# Mutating a helical minibinder against a tail assembly chaperone

Target (a tail assembly chaperone, possibly just one domain): MSDLTPAQALGQPIDITLADGSTAGLRYSFRSLALLEQRFGSVTGIQNAIDQSGDGAAFGPLMDLIGAGLVGKQGGFTALVRHRVDAAGARTVEEIVYKRSSDGQELGDLLAPQFINEYADAMQTSLIGAFGTGSSGNDGAPVTTASPGLT

Starting binder (94 residues): SREIRRISLAAFIAIFLARFRIRRLKRNPDRDSESRIDALIGQLQFFLEMLRQLRREFPNDEDREEIREQIETIKELIIELRELKRELRERQNQ

The two are predicted to dock like this:
Amino acid sequence: MSDLTPAQALGQPIDITLADGSTAGLRYSFRSLALLEQRFGSVTGIQNAIDQSGDGAAFGPLMDLIGAGLVGKQGGFTALVRHRVDAAGARTVEEIVYKRSSDGQELGDLLAPQFINEYADAMQTSLIGAFGTGSSGNDGAPVTTASPGLT
Amino acid sequence: SREIRRISLAAFIAIFLARFRIRRLKRNPDRDSESRIDALIGQLQFFLEMLRQLRREFPNDEDREEIREQIETIKELIIELRELKRELRERQNQ
Repeated sequence: MSDLTPAQALGQPIDITLADGSTAGLRYSFRSLALLEQRFGSVTGIQNAIDQSGDGAAFGPLMDLIGAGLVGKQGGFTALVRHRVDAAGARTVEEIVYKRSSDGQELGDLLAPQFINEYADAMQTSLIGAFGTGSSGNDGAPVTTASPGLT
Repeated sequence: SREIRRISLAAFIAIFLARFRIRRLKRNPDRDSESRIDALIGQLQFFLEMLRQLRREFPNDEDREEIREQIETIKELIIELRELKRELRERQNQ
């Protein structure tokens, strides 16, 4: 096993398969996590939204997590704010929509339920790659020669 | 701090994904379910060790209670997965 490519050493994107047969590169970065932090405010805020949906298999929270990993040039998606009237009759509710930059299709129309395990695994793999075993403290910072990968 | 908060967010995402995958494993088991359970346990163990290290390095951090709760939740999920694996093996042996 030879050296990692530079992209692999830097936590390269993980391709996921979309409903139209194309692929998109999913990659969590500190920017992706910062966007999720901004959107949800906190872990508790995300958990409360999931609990209030009353649906343990809802695609909404999953779509937001996938979308955050696809926003940017590498993933090819853009996050937009859309106003919508909710079912309770409140006039507007802000929501984030993720659109593919190349053709404007919404991510919700591009996710395929049969690939849901692939999406979850790609997200988990990207999260592990983003944080690594030596990411947060002084004791692990310079371990580039021991980077995981092709060995 | 911001870094610790980001790690806690990553752990939350991992927990959310694990619950989602557990529900699918229970609803639609197939011949690959045992290997998927093993892989999910390994992924959760990675986050468990990362959170334990964080607790050791920053024992007085303002997010320490959330980190403690996440550790307990991950441990509970691993137990649940081991039980699901046992149940699936029992069913296939009948």

The site is mostly helical and largely hydrophobic. On the target, L33, L36, V43, I46, I50, L62 and L65 form one side of it, and I116, M123, L127, I128 and F131 form the other. Polar target residues such as E37, Q47, N117, D121 and Q124 sit among them. The binder lays its first helix across this surface, with F12, I13, F16, L17 and F20 facing the target, while its second helix covers the stretch from target D121 to G132.

All structures and binding effects here come from computation, not from experiment. Each mutant is built on the current lead, meaning the best design so far, and compared with it. Mutations are always in the binder.

## 1. R23V

R23V scores level with the starting design. Binder R23, on the first helix, rests against target G56, whereas the much shorter valine finds no consistent partner, and the binder shifts on the target. Glycine offers very little surface to pack against, so that contact is probably worth little here. The starting design remains the current lead.

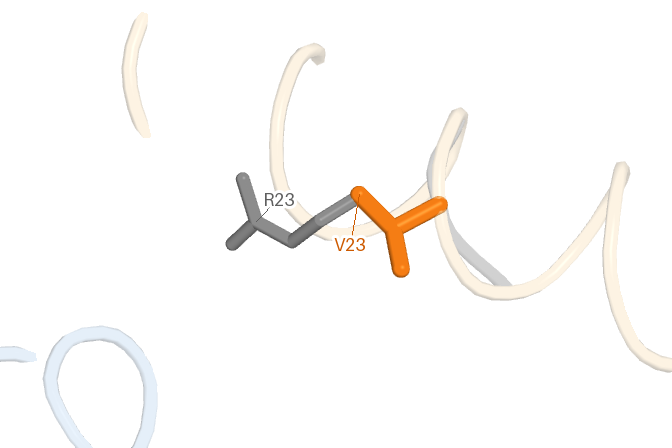
R23V, with the old binder overlaid on the new pose, the old side chain in gray and the new in orange; target residues, blue in these close-ups, are too distant to appear. The close-ups each come from a single predicted structure, whose polar contacts are dashed; the text follows the consensus of the predictions, so the two can differ.

## 2. E72R

E72R is expected to make no real difference. It reverses a charge on the third helix, but neither side chain keeps contact with the target. Elsewhere, binder R24 picks up a hydrogen bond to target N117, with no accompanying gain overall. The mutation is not kept.

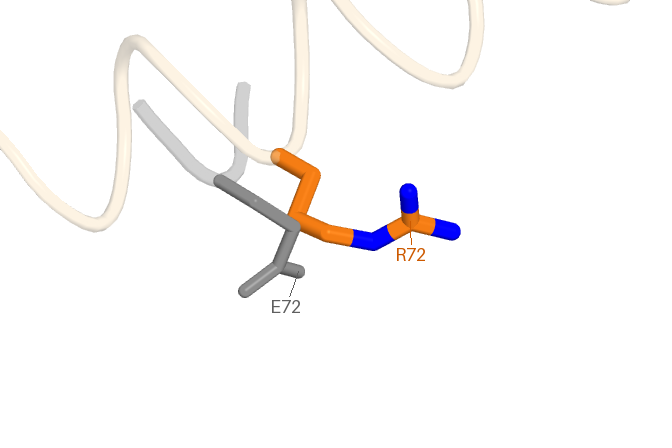
E72R, with no target residue near enough to draw.

## 3. E66D

By the model, E66D is about as likely to bind as the current lead. Binder E66 reaches from the third helix to target V43. Aspartate keeps the charge but is one carbon shorter, and it loses that contact. The pose moves, and the bond from binder R24 to target N117 shows up again. An acidic side chain is a poor partner for valine, which may be why losing it costs so little. E66 stays.

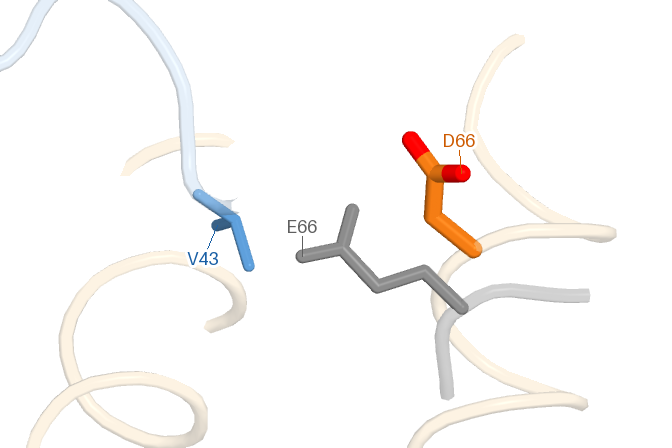
E66D and target V43.

## 4. R6P

R6P is predicted to be neutral. Near the start of the first helix, binder R6 lies against target L33 and F131 and forms a salt bridge with target E37. Proline retains only the F131 contact. The bridge thus looks dispensable, perhaps because binder R5 also pairs with E37 in the starting design. Proline is also easier to accommodate near the beginning of a helix than in its middle. The current lead is unchanged.

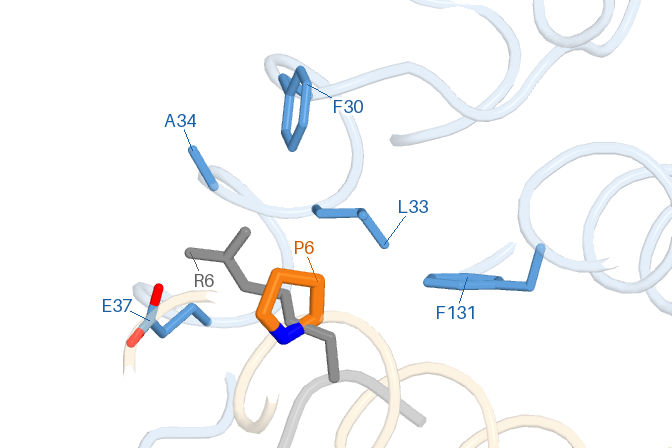
R6P with target F30, L33, A34, E37 and F131.

## 5. R5Y/L9I/F20K

R5Y/L9I/F20K scores below the current lead, and the model cannot place it reliably, so there are no new contacts to read. All three positions are on the first helix. Before mutation, R5 pairs with target E37, L9 touches target L33 and E37, and F20 sits against target L62 and I116.

Tyrosine cannot form the salt bridge, isoleucine branches closer to the backbone than leucine, and lysine brings a charge to a hydrophobic patch. F20K is a natural suspect on chemical grounds, but this mutant cannot separate the three effects. None is carried forward.

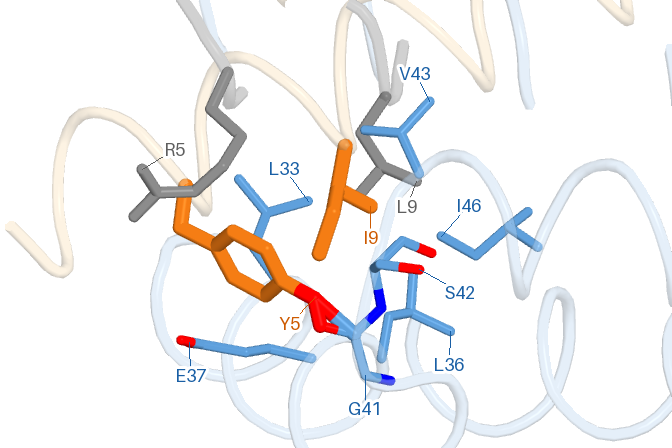
L9I and R5Y with target L33, L36, E37, G41, S42, V43 and I46.

## 6. L9V

L9V leaves predicted binding about where it was. The smaller valine still touches target E37 but no longer reaches target L33. The binder settles a little differently, again with its R24 bonded to target N117. Since valine is tolerated and branches the way isoleucine does, branching at position 9 is an unlikely explanation for mutant 5. The current lead keeps L9.

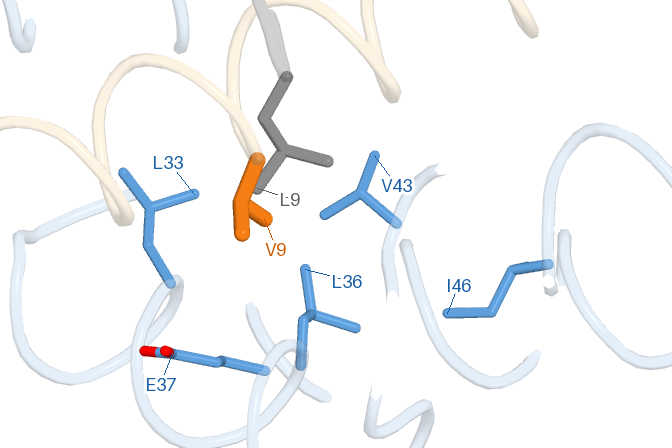
L9V with target L33, L36, E37, V43 and I46.

## 7. E66Y

E66Y is expected neither to help nor to hurt. The tyrosine leans on target V43 just as the glutamate does, although the pose shifts. A ring should suit valine better than an acid, yet no benefit appears. Together with E66D, this suggests that the third helix contributes little at this spot. The mutation is dropped.

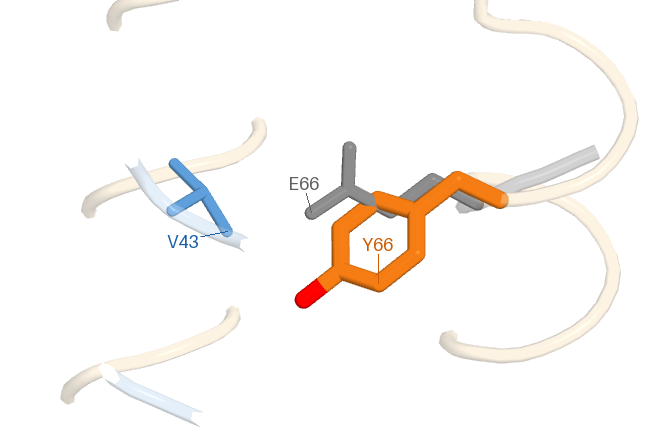
E66Y and target V43.

## 8. F16H/F20Y/R21K

The model rates F16H/F20Y/R21K less likely to bind and gives it no trustworthy pose. In the current lead, binder F16 nestles among target I50, P61, L62 and L65. Further along the same helix, F20 meets target L62 and I116, and R21 lies against target A120.

These swaps look conservative, but histidine and tyrosine both bring polar groups to nonpolar surfaces, where they may shed water without finding a new hydrogen bond partner. Lysine keeps arginine's charge with less reach. Any of the three could be responsible, and all are discarded.

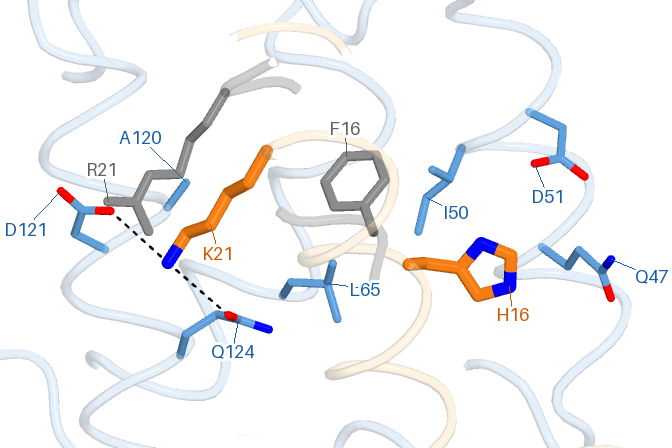
F16H and R21K with target Q47, I50, D51, L65, A120, D121 and Q124.

## 9. Q43H

Q43H scores above the current lead and replaces it. On the second helix, binder Q43 hydrogen bonds to target D121 and lies against target Q124 and I128. Histidine gives up the D121 bond and keeps the other contacts. Its flat, less flexible ring may fit this partly polar surface better, though the contacts alone do not explain the gain. Binder R24 also bonds to target N117, but it does so in neutral mutants too, so that is unlikely to be the whole reason.

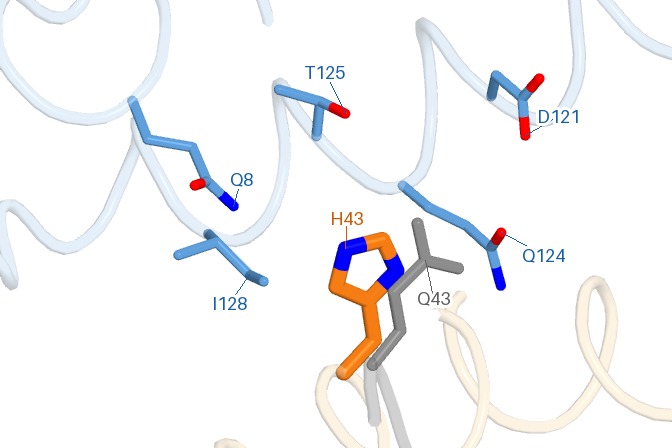
Q43H with target Q8, D121, Q124, T125 and I128.

## 10. L17N/H43N/F46H

L17N/H43N/F46H is expected to hurt, and its placement on the target is uncertain. In the current lead, binder L17 contacts target M123 and Q124, H43 covers target Q124 and I128, and F46 rests on target I128 and F131. The mutations make positions 17 and 46 smaller and more polar and remove the ring at 43. Weaker packing along this target helix is a plausible cause, although no single change can be blamed. The Q43H design stays in front.

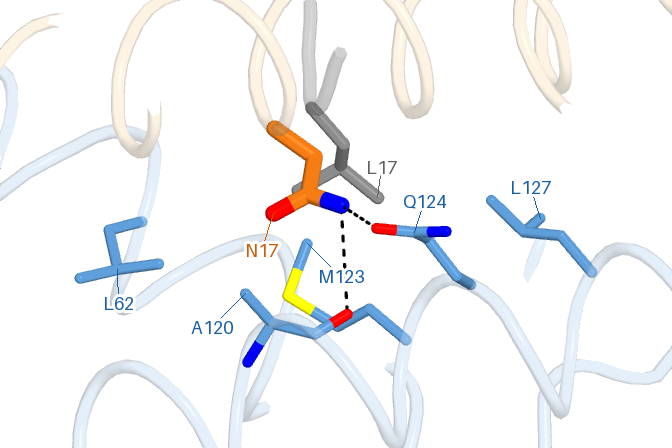
L17N with target L62, A120, M123, Q124 and L127.

## 11. R24Y

R24Y is much more likely to bind, by the model. Binder R24, late in the first helix, touches target I116 and hydrogen bonds to target N117. Tyrosine trades that bond for packing against both residues. Its neighbors gain too: binder F20 regains contact with target L62, R21 now hydrogen bonds to N117, and R36 comes up against N117.

A likely reading is that the broad ring covers this edge of the site better than a flexible, charged chain, while leaving N117 available to R21. As the only mutation, R24Y earns the credit, and the current lead is now Q43H/R24Y.

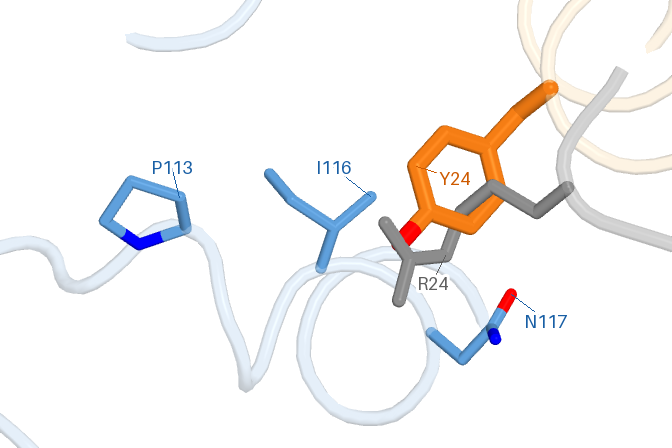
R24Y with target P113, I116 and N117.

## 12. L9M/R21L/F58L

L9M/R21L/F58L scores far below the current lead. Before mutation, binder R21 hydrogen bonds to target N117 and Q124, forms a salt bridge with target D121 and lies against target A120. Leucine can keep only the A120 contact. At position 9, methionine just grazes target E37 and G41, where leucine sits against L33 and E37. Position 58, in a loop, has no lasting target contact with either residue.

Binder I13 and L17 gain contacts with target L36 and A120 respectively, while H43 loses a hydrogen bond to the backbone of target Q124. Removing the polar network around R21 is the most obvious explanation for the drop, but looser packing at 9 or an effect of F58L on the fold could contribute. None of the three is kept.

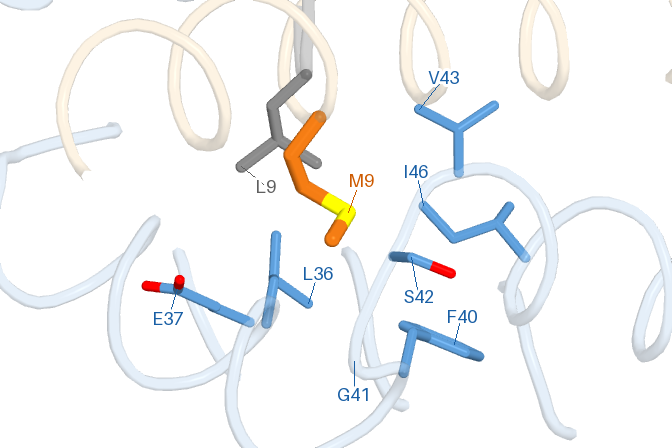
L9M with target L36, E37, F40, G41, S42, V43 and I46.

## 13. L9F/A14M/R19K

L9F/A14M/R19K is expected to help, and it becomes the current lead. Phenylalanine at 9 leaves target L33, keeps E37 and reaches L36, V43 and I46, a hydrophobic cluster well suited to a ring. Binder A14 only brushes target L127, whereas methionine extends along both Q124 and L127. At 19, lysine loses arginine's faint contact with target Q47.

Binder R21 and R23 also gain hydrogen bonds to the backbone of target N117 and G54 respectively, and R36 forms a salt bridge with target E118. Binder H43 loses its bond to the target Q124 backbone, as in mutant 12, so that loss need not be costly. Fuller packing at 9 and 14 is a reasonable explanation, but neither mutation is tested alone.

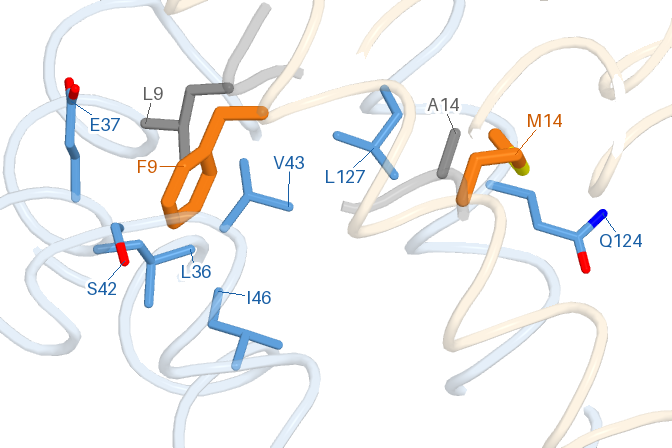
L9F and A14M with target L36, E37, S42, V43, I46, Q124 and L127.

## 14. L25M

With L25M, the score is essentially unchanged. Binder L25 only skims target N117, and methionine has no persistent contact, so this position seems peripheral. The salt bridge between binder R36 and target E118 disappears with no evident penalty, suggesting that it adds little. L25 stays.

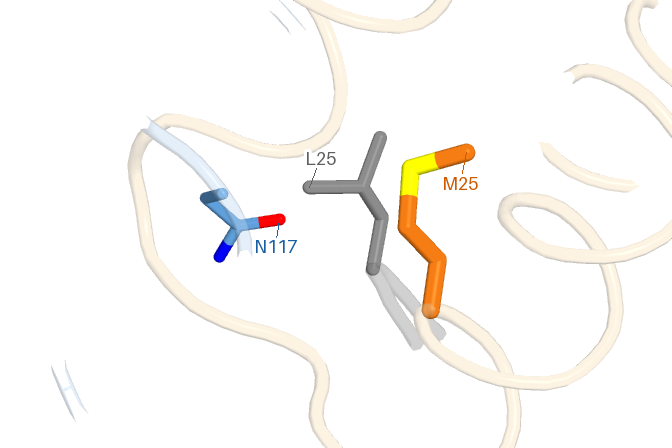
L25M and target N117.

## 15. S8N/F47M/M50I

S8N/F47M/M50I is, by the model, no more or less likely to bind. Position 8 stays clear of the target as either residue. On the second helix, F47 contacts target I128, while its methionine replacement contacts target F131 instead. Isoleucine at 50 keeps methionine's contact with F131, and binder F46 loses touch with target G132. This region seems to accept different hydrophobic side chains, though opposing effects could be cancelling out. The mutations are not kept.

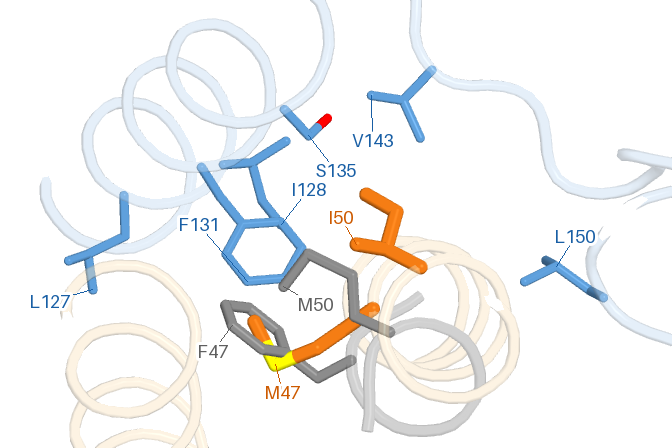
M50I and F47M with target L127, I128, F131, S135, V143 and L150.

## What the predictions favor

The best design is mutant 13, which carries L9F/A14M/R19K/R24Y/Q43H. It scores far above the starting design, and its interface is modelled with confidence.

Final sequence: SREIRRISFAAFIMIFLAKFRIRYLKRNPDRDSESRIDALIGHLQFFLEMLRQLRREFPNDEDREEIREQIETIKELIIELRELKRELRERQNQ

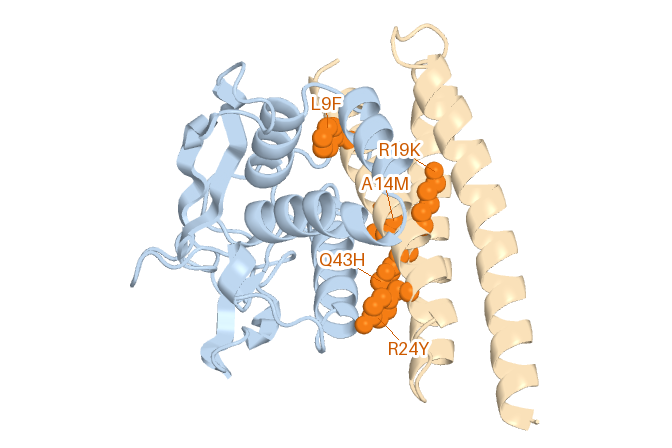
The final complex, with the target in pale blue, the binder in pale orange and the side chains that differ from the start as orange spheres.

The predictions favor a continuous hydrophobic face on the binder's first helix. F9 and F12 cover target V43 and I46, I13 bridges target L65 and L127, and F16 and F20 flank target L62. M14 and L17 lie along target Q124, reaching L127 and M123 respectively. On the second helix, F46, F47 and M50 cover target I128 and F131, with apparent room for other nonpolar residues at 47 and 50.

Where the site turns polar, rings do well: tyrosine at 24 against target I116 and N117, and histidine at 43 against target Q124 and I128. These are the only gains traced to single mutations. Position 21 appears to want arginine, which can engage target N117, D121 and Q124 at once.

Avoid adding polar or charged groups at binder positions 16, 17, 20 and 46, and avoid replacing R21, bearing in mind that these warnings all come from combined mutations. The single changes tried at binder positions 6, 23, 25, 66 and 72 barely move predicted binding, and individual salt bridges at the rim seem to matter less than a close fit over the hydrophobic surface.